# Designing a minibinder against a bacterial acylphosphatase

Let us begin with a tryptophan. It sat on a helix of our target, a bacterial acylphosphatase, with two arginines beside it and a glycine-rich loop just before it. Every complex here was a predicted structure, and every effect on binding was computed from its interface rather than measured.

The target: MAGPADARGHPGDGGHDVGDGGTRAVRLEVRGHVQGVGFRWFVREKARRWGCQGWVRNHPDGTVLIVVRGESHQVGGLLEDVRRGPPGARVDAIHEHPAHDDDFPHPFEIRKDR

The starting minibinder, 91 residues long: STREITFRIRKVASLSVSVTVGGLSASLELSDGVPSPVTVSASDPRRVKAVEIDGDSLYIELDDGRGFDFDIEELLPAGRDEVELRITVED

Predicted complex (target, then binder):
């Protein structure tokens, strides 16, 4: 959804958007030293600041799984933050997959393993 | 050189009281099927930037920017009312 109330306007210009017009929904698998280092809290805070919907959880294989939906620039901004990670984390790889059969709660939340 | 900061995490019996001393406090009302309220104390609270609880997740952030997150049910399973965590820091 890209309604006026949810869209970001550029300063001094209400009409110039990136033009891709769409929401982007992805499932991200983050590998590295990423569990136990506040990664989930980092992701939640960044996602909420960008306005993204979805969730993050630890996966038993040691990765962090992020399911996120938002405007393309919001998801892109979150991806940049995720690549950086919080202090103490090391992000070795991020694998992006389509977000099939996922829900996207608002506000963005931390989930425990299911 | 390095040293440790010790954190004690304790279940709080059913009492809704919130008191702040040294910048750390947390309390929740107990109910069936929800996480018990916990308190968090630190041996050196001046090195602690934040403590947050969100559902079953506990987050501790140090003044050097490092964060640590835990599942409360893993720290304090049924039958355990207190746990001590130790986090190594630079002097």
């Amino acid at each position: 959804m890209a309604g006026p109330a949810d869209a970001r306007g550029h300063p001094g210009d209400g009409g110039h958007d990136v033009g891709d017009g769409g929401t982007r929904a992805v499932r991200l698998e983050v590998r590295g030293h990423v569990q136990g280092v506040g990664f989930r809290w980092f992701v939640r805070e960044k996602a909420r600041r960008w306005g993204c919907q979805g969730w993050v959880r630890n996966h038993p294989d040691g990765t962090v799984l992020i399911v996120v939906r938002g405007e393309s620039h919001q998801v892109g901004g979150l991806l940049e933050d995720v690549r950086r990670g919080p202090p103490g984390a090391r992000v070795d790889a991020i694998h992006e997959h389509p977000a099939h059969d996922d829900d996207f709660p608002h506000p963005f939340e931390i989930r425990k393993d299911r | 050189s390095t040293r440790e900061i010790t954190f004690r995490i304790r279940k709080v019996a059913s009492l809704s009281v919130s008191v702040t001393v040294g910048g750390l406090s947390a309390s929740l009302e107990l109910s069936d099927g929800v996480p018990s309220p916990v308190t968090v104390s630190a041996s050196d609270p001046r090195r602690v930037k934040a403590v947050e609880i969100d559902g079953d997740s506990l987050y501790i952030e140090l003044d050097d920017g490092r964060g640590f997150d835990f599942d409360i049910e893993e720290l304090l399973p049924a039958g355990r009312d207190e746990v001590e965590l130790r986090i190594t820091v630079e002097d």

The binder laid its third, fourth and fifth strands against that tryptophan, Trp41, while its acidic side chains met the target's Arg40, Arg44 and Lys112. A script chose the changes to the binder, building each variant on the best design so far, against which it was then judged.

## Asp54Ser + Tyr59Ser + Arg66Ala

Asp54, on strand 3, touched target Trp41 and paired with Arg44. Tyr59, on strand 4, covered target Gly38 and Trp41, and Arg66, on strand 5, met target Pro87. With all three shortened, predicted binding was greatly reduced. No reliable pose remained, possibly because too much packing surface had gone.

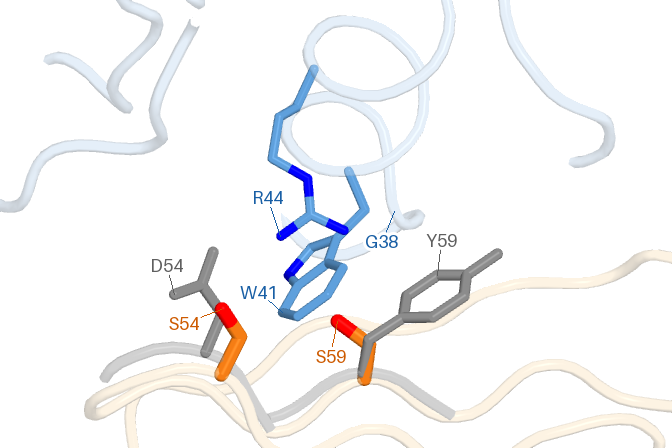
Tyr59Ser and Asp54Ser overlaid on the earlier pose, with old side chains gray, new ones orange, and target Gly38, Trp41 and Arg44 blue. In every panel, a dashed line is a polar contact in that particular model; the text follows the consensus of the predictions, so the two can differ.

## Glu52Ser + Asp69Ile + Glu73Arg

These three acids formed salt bridges with target Arg44, Arg40 and Lys112, respectively. Glu52 and Asp69 also lay against target Trp41. Replacing them was computed to be highly unfavorable. The binder's placement became uncertain, plausibly because it had shed negative charge opposite a positive surface.

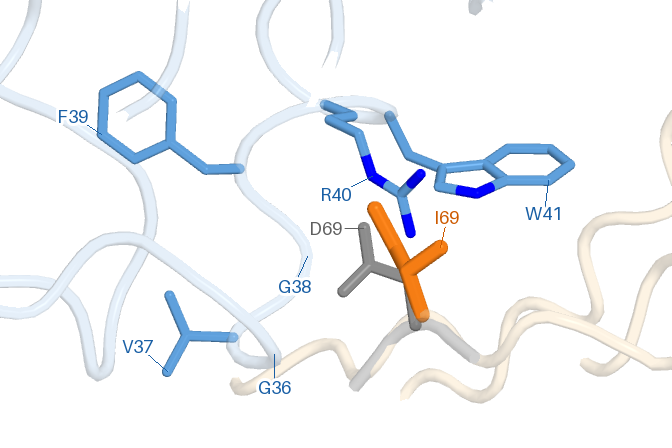
Asp69Ile overlaid on the earlier pose, beside target Gly36 through Trp41.

## Asp54Trp + Tyr59Thr + Asp69Val

All three original residues touched target Trp41, and Asp69 also hydrogen-bonded to the backbone of target Gly38. The modelled interaction got much weaker, with no trustworthy arrangement. Valine's side chain cannot accept a hydrogen bond, which may have contributed.

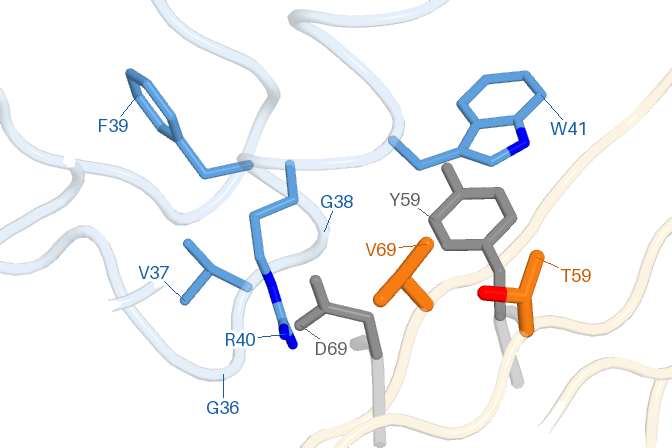
Asp69Val and Tyr59Thr with target Gly36 through Trp41.

## Glu52Met + Ile53Asp + Asp54Gln

Along strand 3, Glu52 and Asp54 each contacted target Trp41 and Arg44, while Ile53 only grazed the tryptophan. This variant was predicted to destabilize the complex severely. Its contacts could not be assigned, but neutralizing both partners of the arginine was a possible cause.

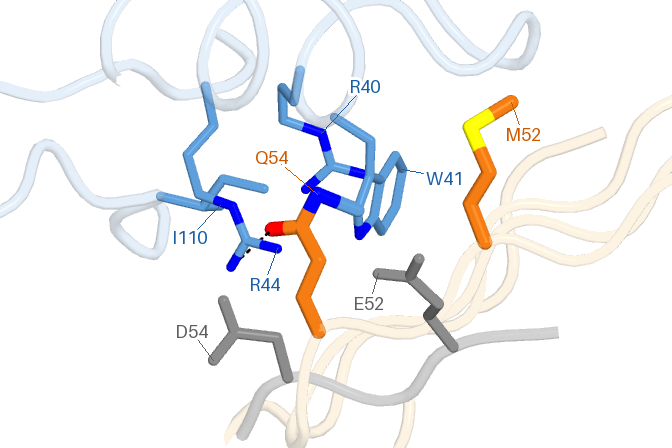
Asp54Gln and Glu52Met with target Arg40, Trp41, Arg44 and Ile110.

## Tyr59Thr + Phe68Gly + Asp69Asn

Tyr59 and Asp69 rested on target Gly38 and Trp41, and Phe68 skimmed the target's glycine-rich loop. Predicted binding was sharply reduced, and the pose was unresolved. Asparagine lacks the charge to pair with target Arg40, and glycine may have loosened strand 5.

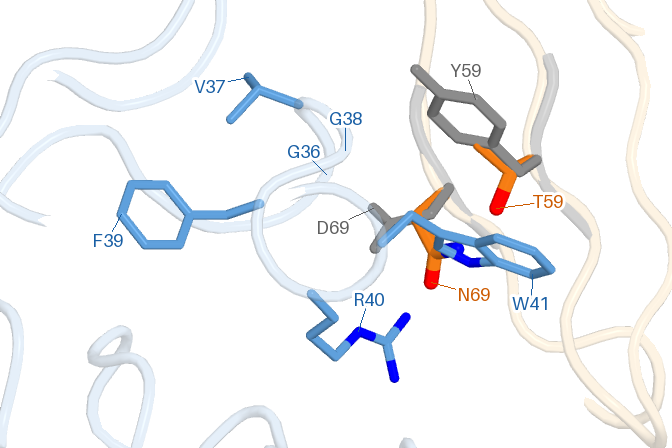
Asp69Asn and Tyr59Thr overlaid on the earlier pose, beside target Gly36 through Trp41.

## Glu52Pro + Gly67Ala

Glu52 engaged target Trp41 and Arg44, while Gly67 shared a backbone hydrogen bond with target Gly38. The pair of changes was computed to be unfavorable. No dependable pose emerged; proline, having neither a charge nor an amide hydrogen, probably suited strand 3 poorly.

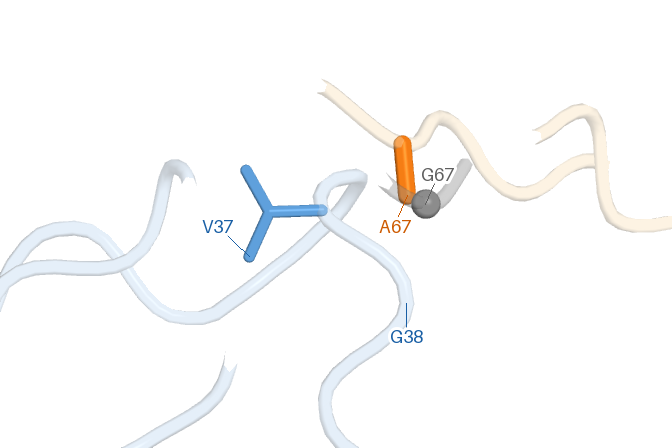
Gly67Ala with target Val37 and Gly38.

## Leu58Lys + Gly67Ala + Phe68Tyr

Leu58 brushed target Trp41, Gly67 bonded to the target's glycine-rich loop, and Phe68 lightly touched that loop. The modelled interaction became far weaker. The docking was too uncertain to read, though a lysine replacing leucine could have disturbed the binder's own packing.

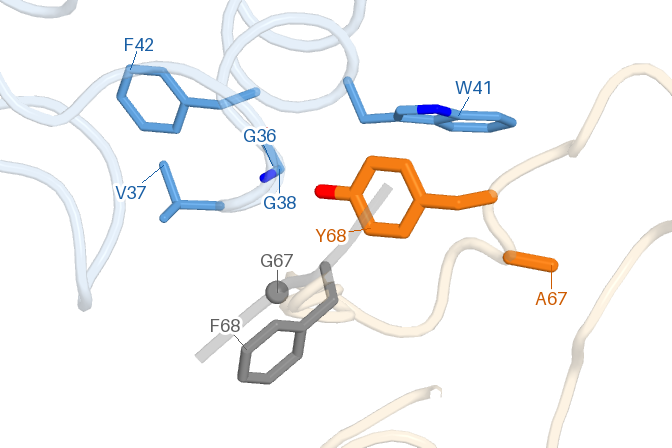
Gly67Ala and Phe68Tyr overlaid on the earlier pose, near target Gly36, Val37, Gly38 and Trp41.

## Val34Glu + Gly67Ala

Val34 lay in a loop without lasting target contact, and Gly67 had its backbone bond to target Gly38. Predicted binding was improved, and both changes were carried forward.

Ala67 only skimmed the target loop, and Glu34 found no steady partner. Binder Glu52 gained a hydrogen bond to target Trp41, while the salt bridges from Asp54 to target Arg44 and from Glu73 to target Lys112 disappeared. A small resettling around the tryptophan may have helped, but neither change could be credited alone.

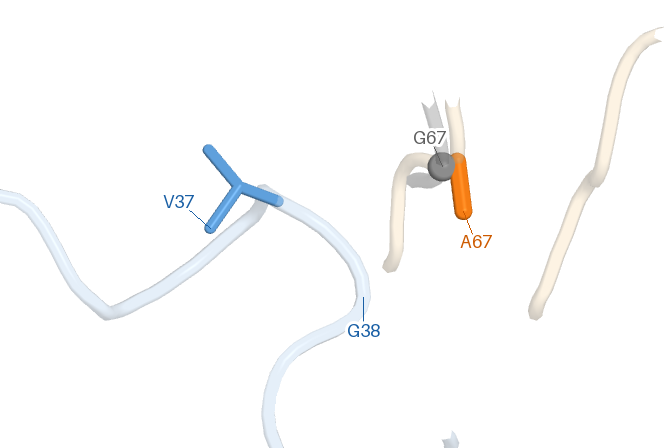
Gly67Ala beside target Val37 and Gly38.

## Phe68Gln + Asp69Phe

Phe68 still grazed the target loop. Asp69 now hydrogen-bonded to the backbone of target Gly36 and Gly38, touched Trp41 and paired with Arg40. These changes were predicted to destabilize the complex greatly. No credible pose was found, consistent with a need for a small, charged group at position 69.

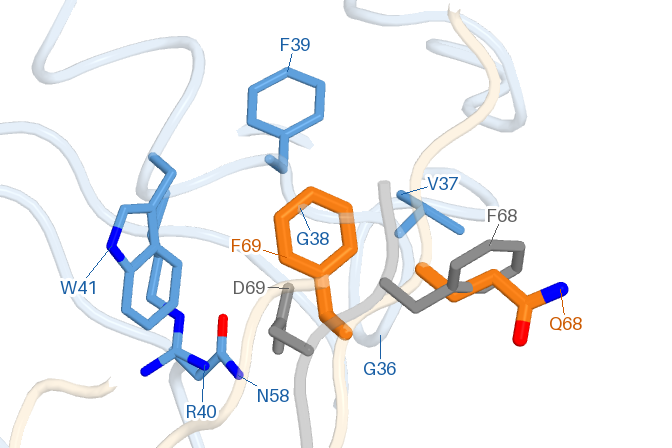
Asp69Phe and Phe68Gln overlaid on the earlier pose, near target Gly36 through Trp41.

## Tyr59Trp + Ala67Met

Tyr59 lay over target Gly38 and Trp41, with Ala67 at the fringe of the same target loop. Enlarging both was computed to be very unfavorable. The binder had no settled position, perhaps because the extra bulk prevented a close approach.

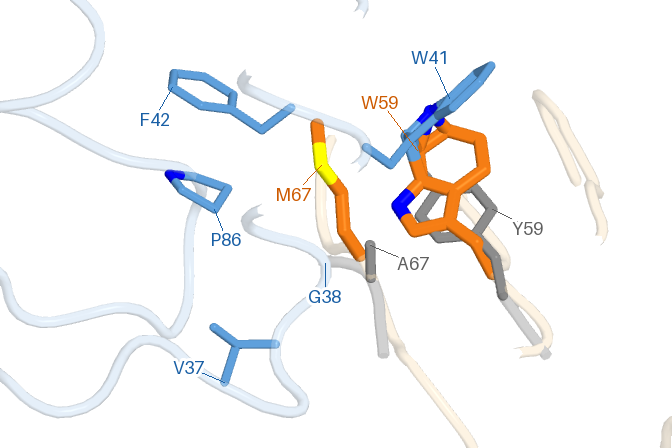
Ala67Met and Tyr59Trp with target Val37, Gly38, Trp41, Phe42 and Pro86.

## Glu52Ile + Asp54Met + Asp69Ser

Glu52 held target Trp41 and Arg44, Asp69 held the target loop and Arg40, and Asp54 made only glancing contacts. Without these acids, the modelled interaction got much weaker. The pose was again unreliable, and losing the partners of both arginines seemed a likely reason.

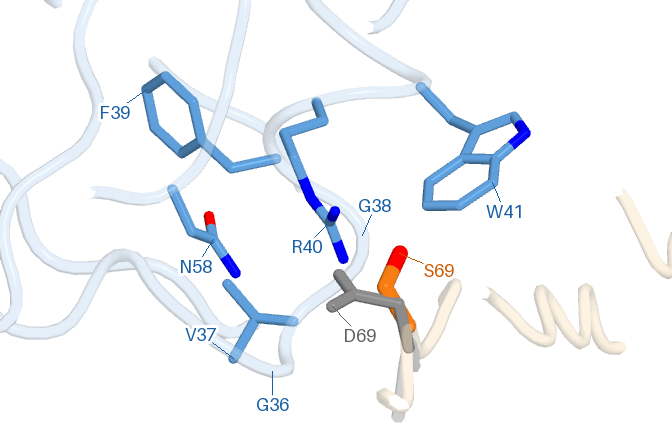
Asp69Ser overlaid on the earlier pose, near target Gly36 through Trp41.

## Ala13Ser + Val17Ile + Asp54Ala

Ala13 and Val17 were loop residues with no regular target contact, and Asp54 just reached target Trp41, Ile110 and Lys112. Predicted binding was greatly improved, and all three changes were kept.

Ala54 nestled against target Trp41 and Ile110, while Ser13 and Ile17 stayed out of the interface. Burying a carboxylate costs it its surrounding water, so a methyl group probably suited this nonpolar patch better, although the loop changes may also have contributed.

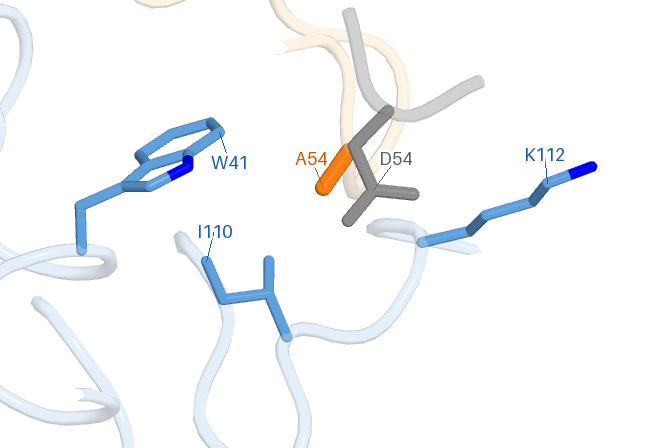
Asp54Ala with target Trp41, Ile110 and Lys112.

## Arg47Pro + Ala67Pro + Leu85Ile

Ala67 skimmed the target's glycine-rich loop; Arg47, in a loop, and Leu85, on strand 6, had no steady target partners. The combination was computed to be strongly unfavorable. Pro67 met target Pro87, the pose shifted, and binder Asp56 came near target Asp113. Strand distortion and charge repulsion were both plausible costs.

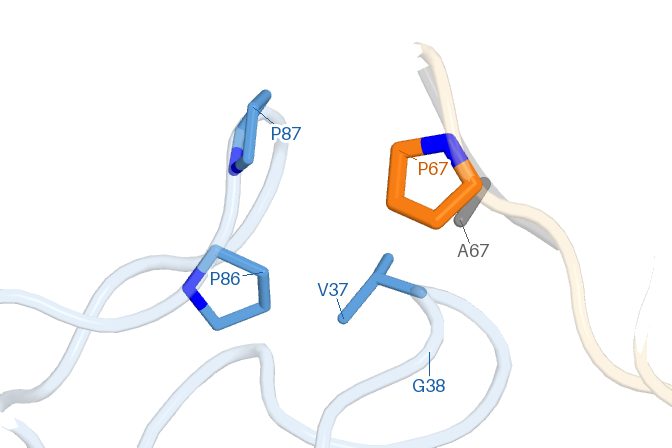
Ala67Pro with target Val37, Gly38, Pro86 and Pro87.

## Leu15Ala + Ala54Asp

Leu15 sat in a loop off the interface, and Ala54 pressed against target Trp41 and Ile110. Here the modelled interaction got far weaker. Asp54 scarcely reached those two residues, supporting a nonpolar preference there, though Ala15 could have acted through the binder's fold.

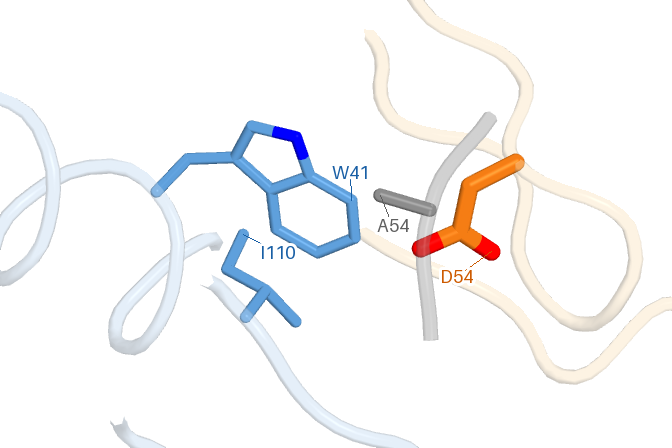
Ala54Asp with target Trp41 and Ile110.

## Ile17Gly + Glu52Ala

Ile17 made no lasting target contact, whereas Glu52 hydrogen-bonded to target Trp41 and paired with Arg44. Trimming both was predicted to destabilize the complex substantially.

Ala52 still touched the tryptophan but made neither polar contact. Ala54 left target Ile110, and Asp69 lost its backbone bond to target Gly36. New contacts, including Ser57 bonding to target Trp41 and Asp71 pairing with target Arg40, apparently did not compensate.

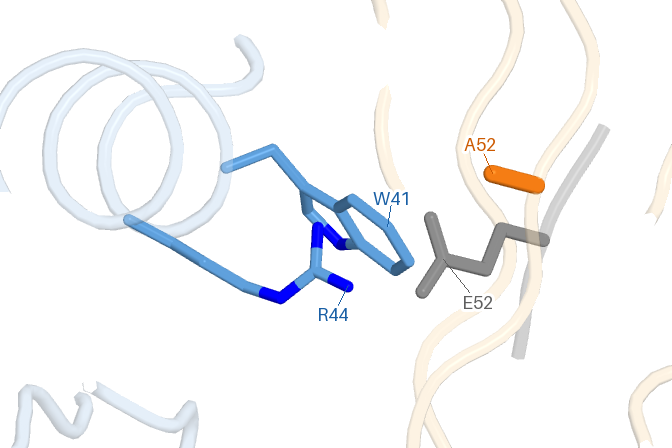
Glu52Ala with target Trp41 and Arg44.

## Val12Thr + Ser14Pro + Ile53Val

Val12 and Ser14 occupied a loop with no steady hold on the target, and Ile53 grazed target Trp41. This variant was computed to be favorable, and its changes were retained. The contacts did not explain why: Val53 still only grazed the tryptophan, and neither loop residue gained a partner.

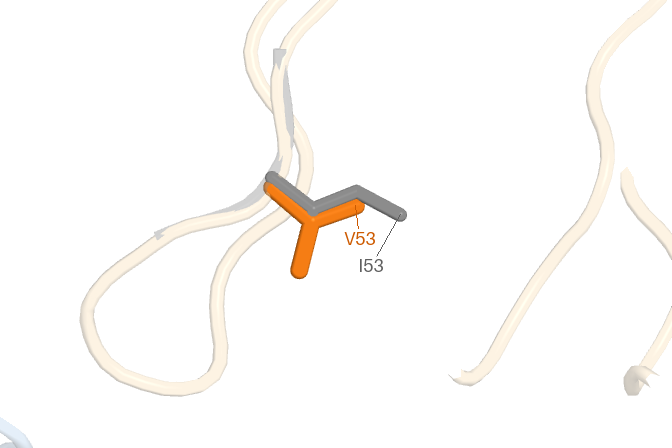
Ile53Val, with no target residue close enough to be drawn.

## Ala54Asp + Glu74Lys

Ala54 lay against target Trp41 and Ile110, while the loop residue Glu74 lacked a regular target partner. Predicted binding was heavily reduced. Asp54 kept the tryptophan contact but lost the isoleucine, again suggesting a poor fit for a carboxylate. Lys74 made no steady contact, though its charge may have mattered.

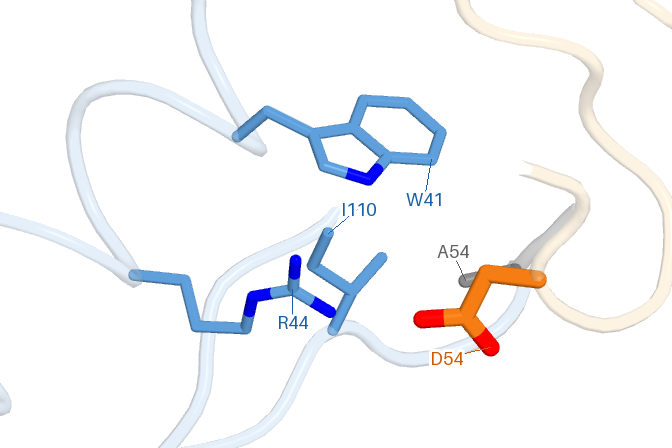
Ala54Asp with target Trp41, Arg44 and Ile110.

## Ala67Leu + Phe68Tyr + Asp71Pro

On strand 5, Ala67 and Phe68 brushed the target's glycine-rich loop, and Asp71 sat near the like-charged target Asp113. The modelled interaction became much weaker.

Leu67 lay on target Gly38 and Trp41 in a shifted pose. Binder Glu52 lost its hydrogen bond to the tryptophan, and Ala54 and Ser57 lost their packing against it. Fresh contacts from binder Asp32 and Tyr59 seemingly could not make up for that.

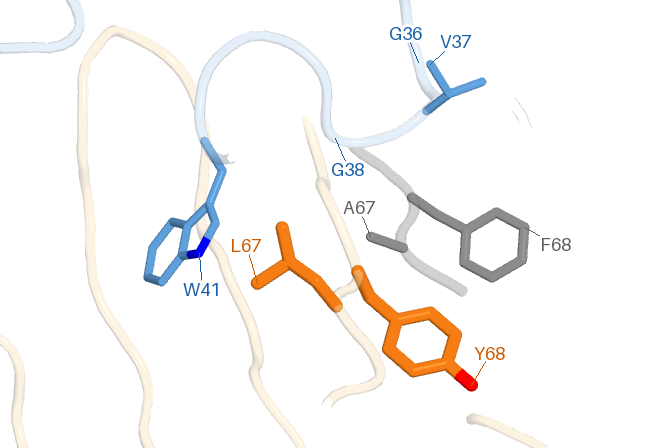
Ala67Leu and Phe68Tyr with target Gly36, Val37, Gly38 and Trp41.

## The final design and what the target wanted

The best design overall carried Val12Thr + Ala13Ser + Ser14Pro + Val17Ile + Val34Glu + Ile53Val + Asp54Ala + Gly67Ala. Its interface was modelled with confidence, and predicted binding was greatly improved over the start.

Its sequence: STREITFRIRKTSPLSISVTVGGLSASLELSDGEPSPVTVSASDPRRVKAVEVAGDSLYIELDDGRAFDFDIEELLPAGRDEVELRITVED

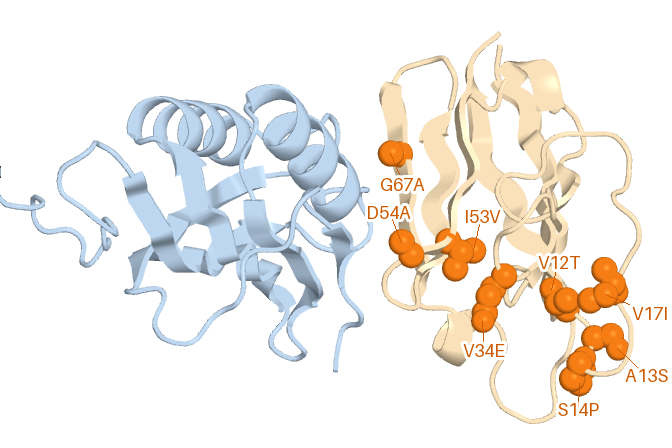
The final complex, with the target pale blue, the binder pale orange, and side chains that differ from the start as orange spheres.

So we return to the tryptophan. The predictions favored surrounding target Trp41 with binder Glu52, Ala54, Ser57, Tyr59 and Asp69. They favored acids where partners awaited: glutamate at 52 for target Trp41 and Arg44, and aspartate at 69 for target Arg40 and the backbone of Gly36 through Gly38. Position 54 did best small and nonpolar, against target Trp41 and Ile110. Tyr59 supplied a ring over target Gly38, Ser57 hydrogen-bonded to target Arg40, and Asp56 rested against target Lys112.

The predictions disfavored removing the acids at 52 and 69, restoring aspartate at 54, replacing Tyr59, or putting proline or a large side chain at 67. Because every variant combined changes, each of these preferences remained an inference.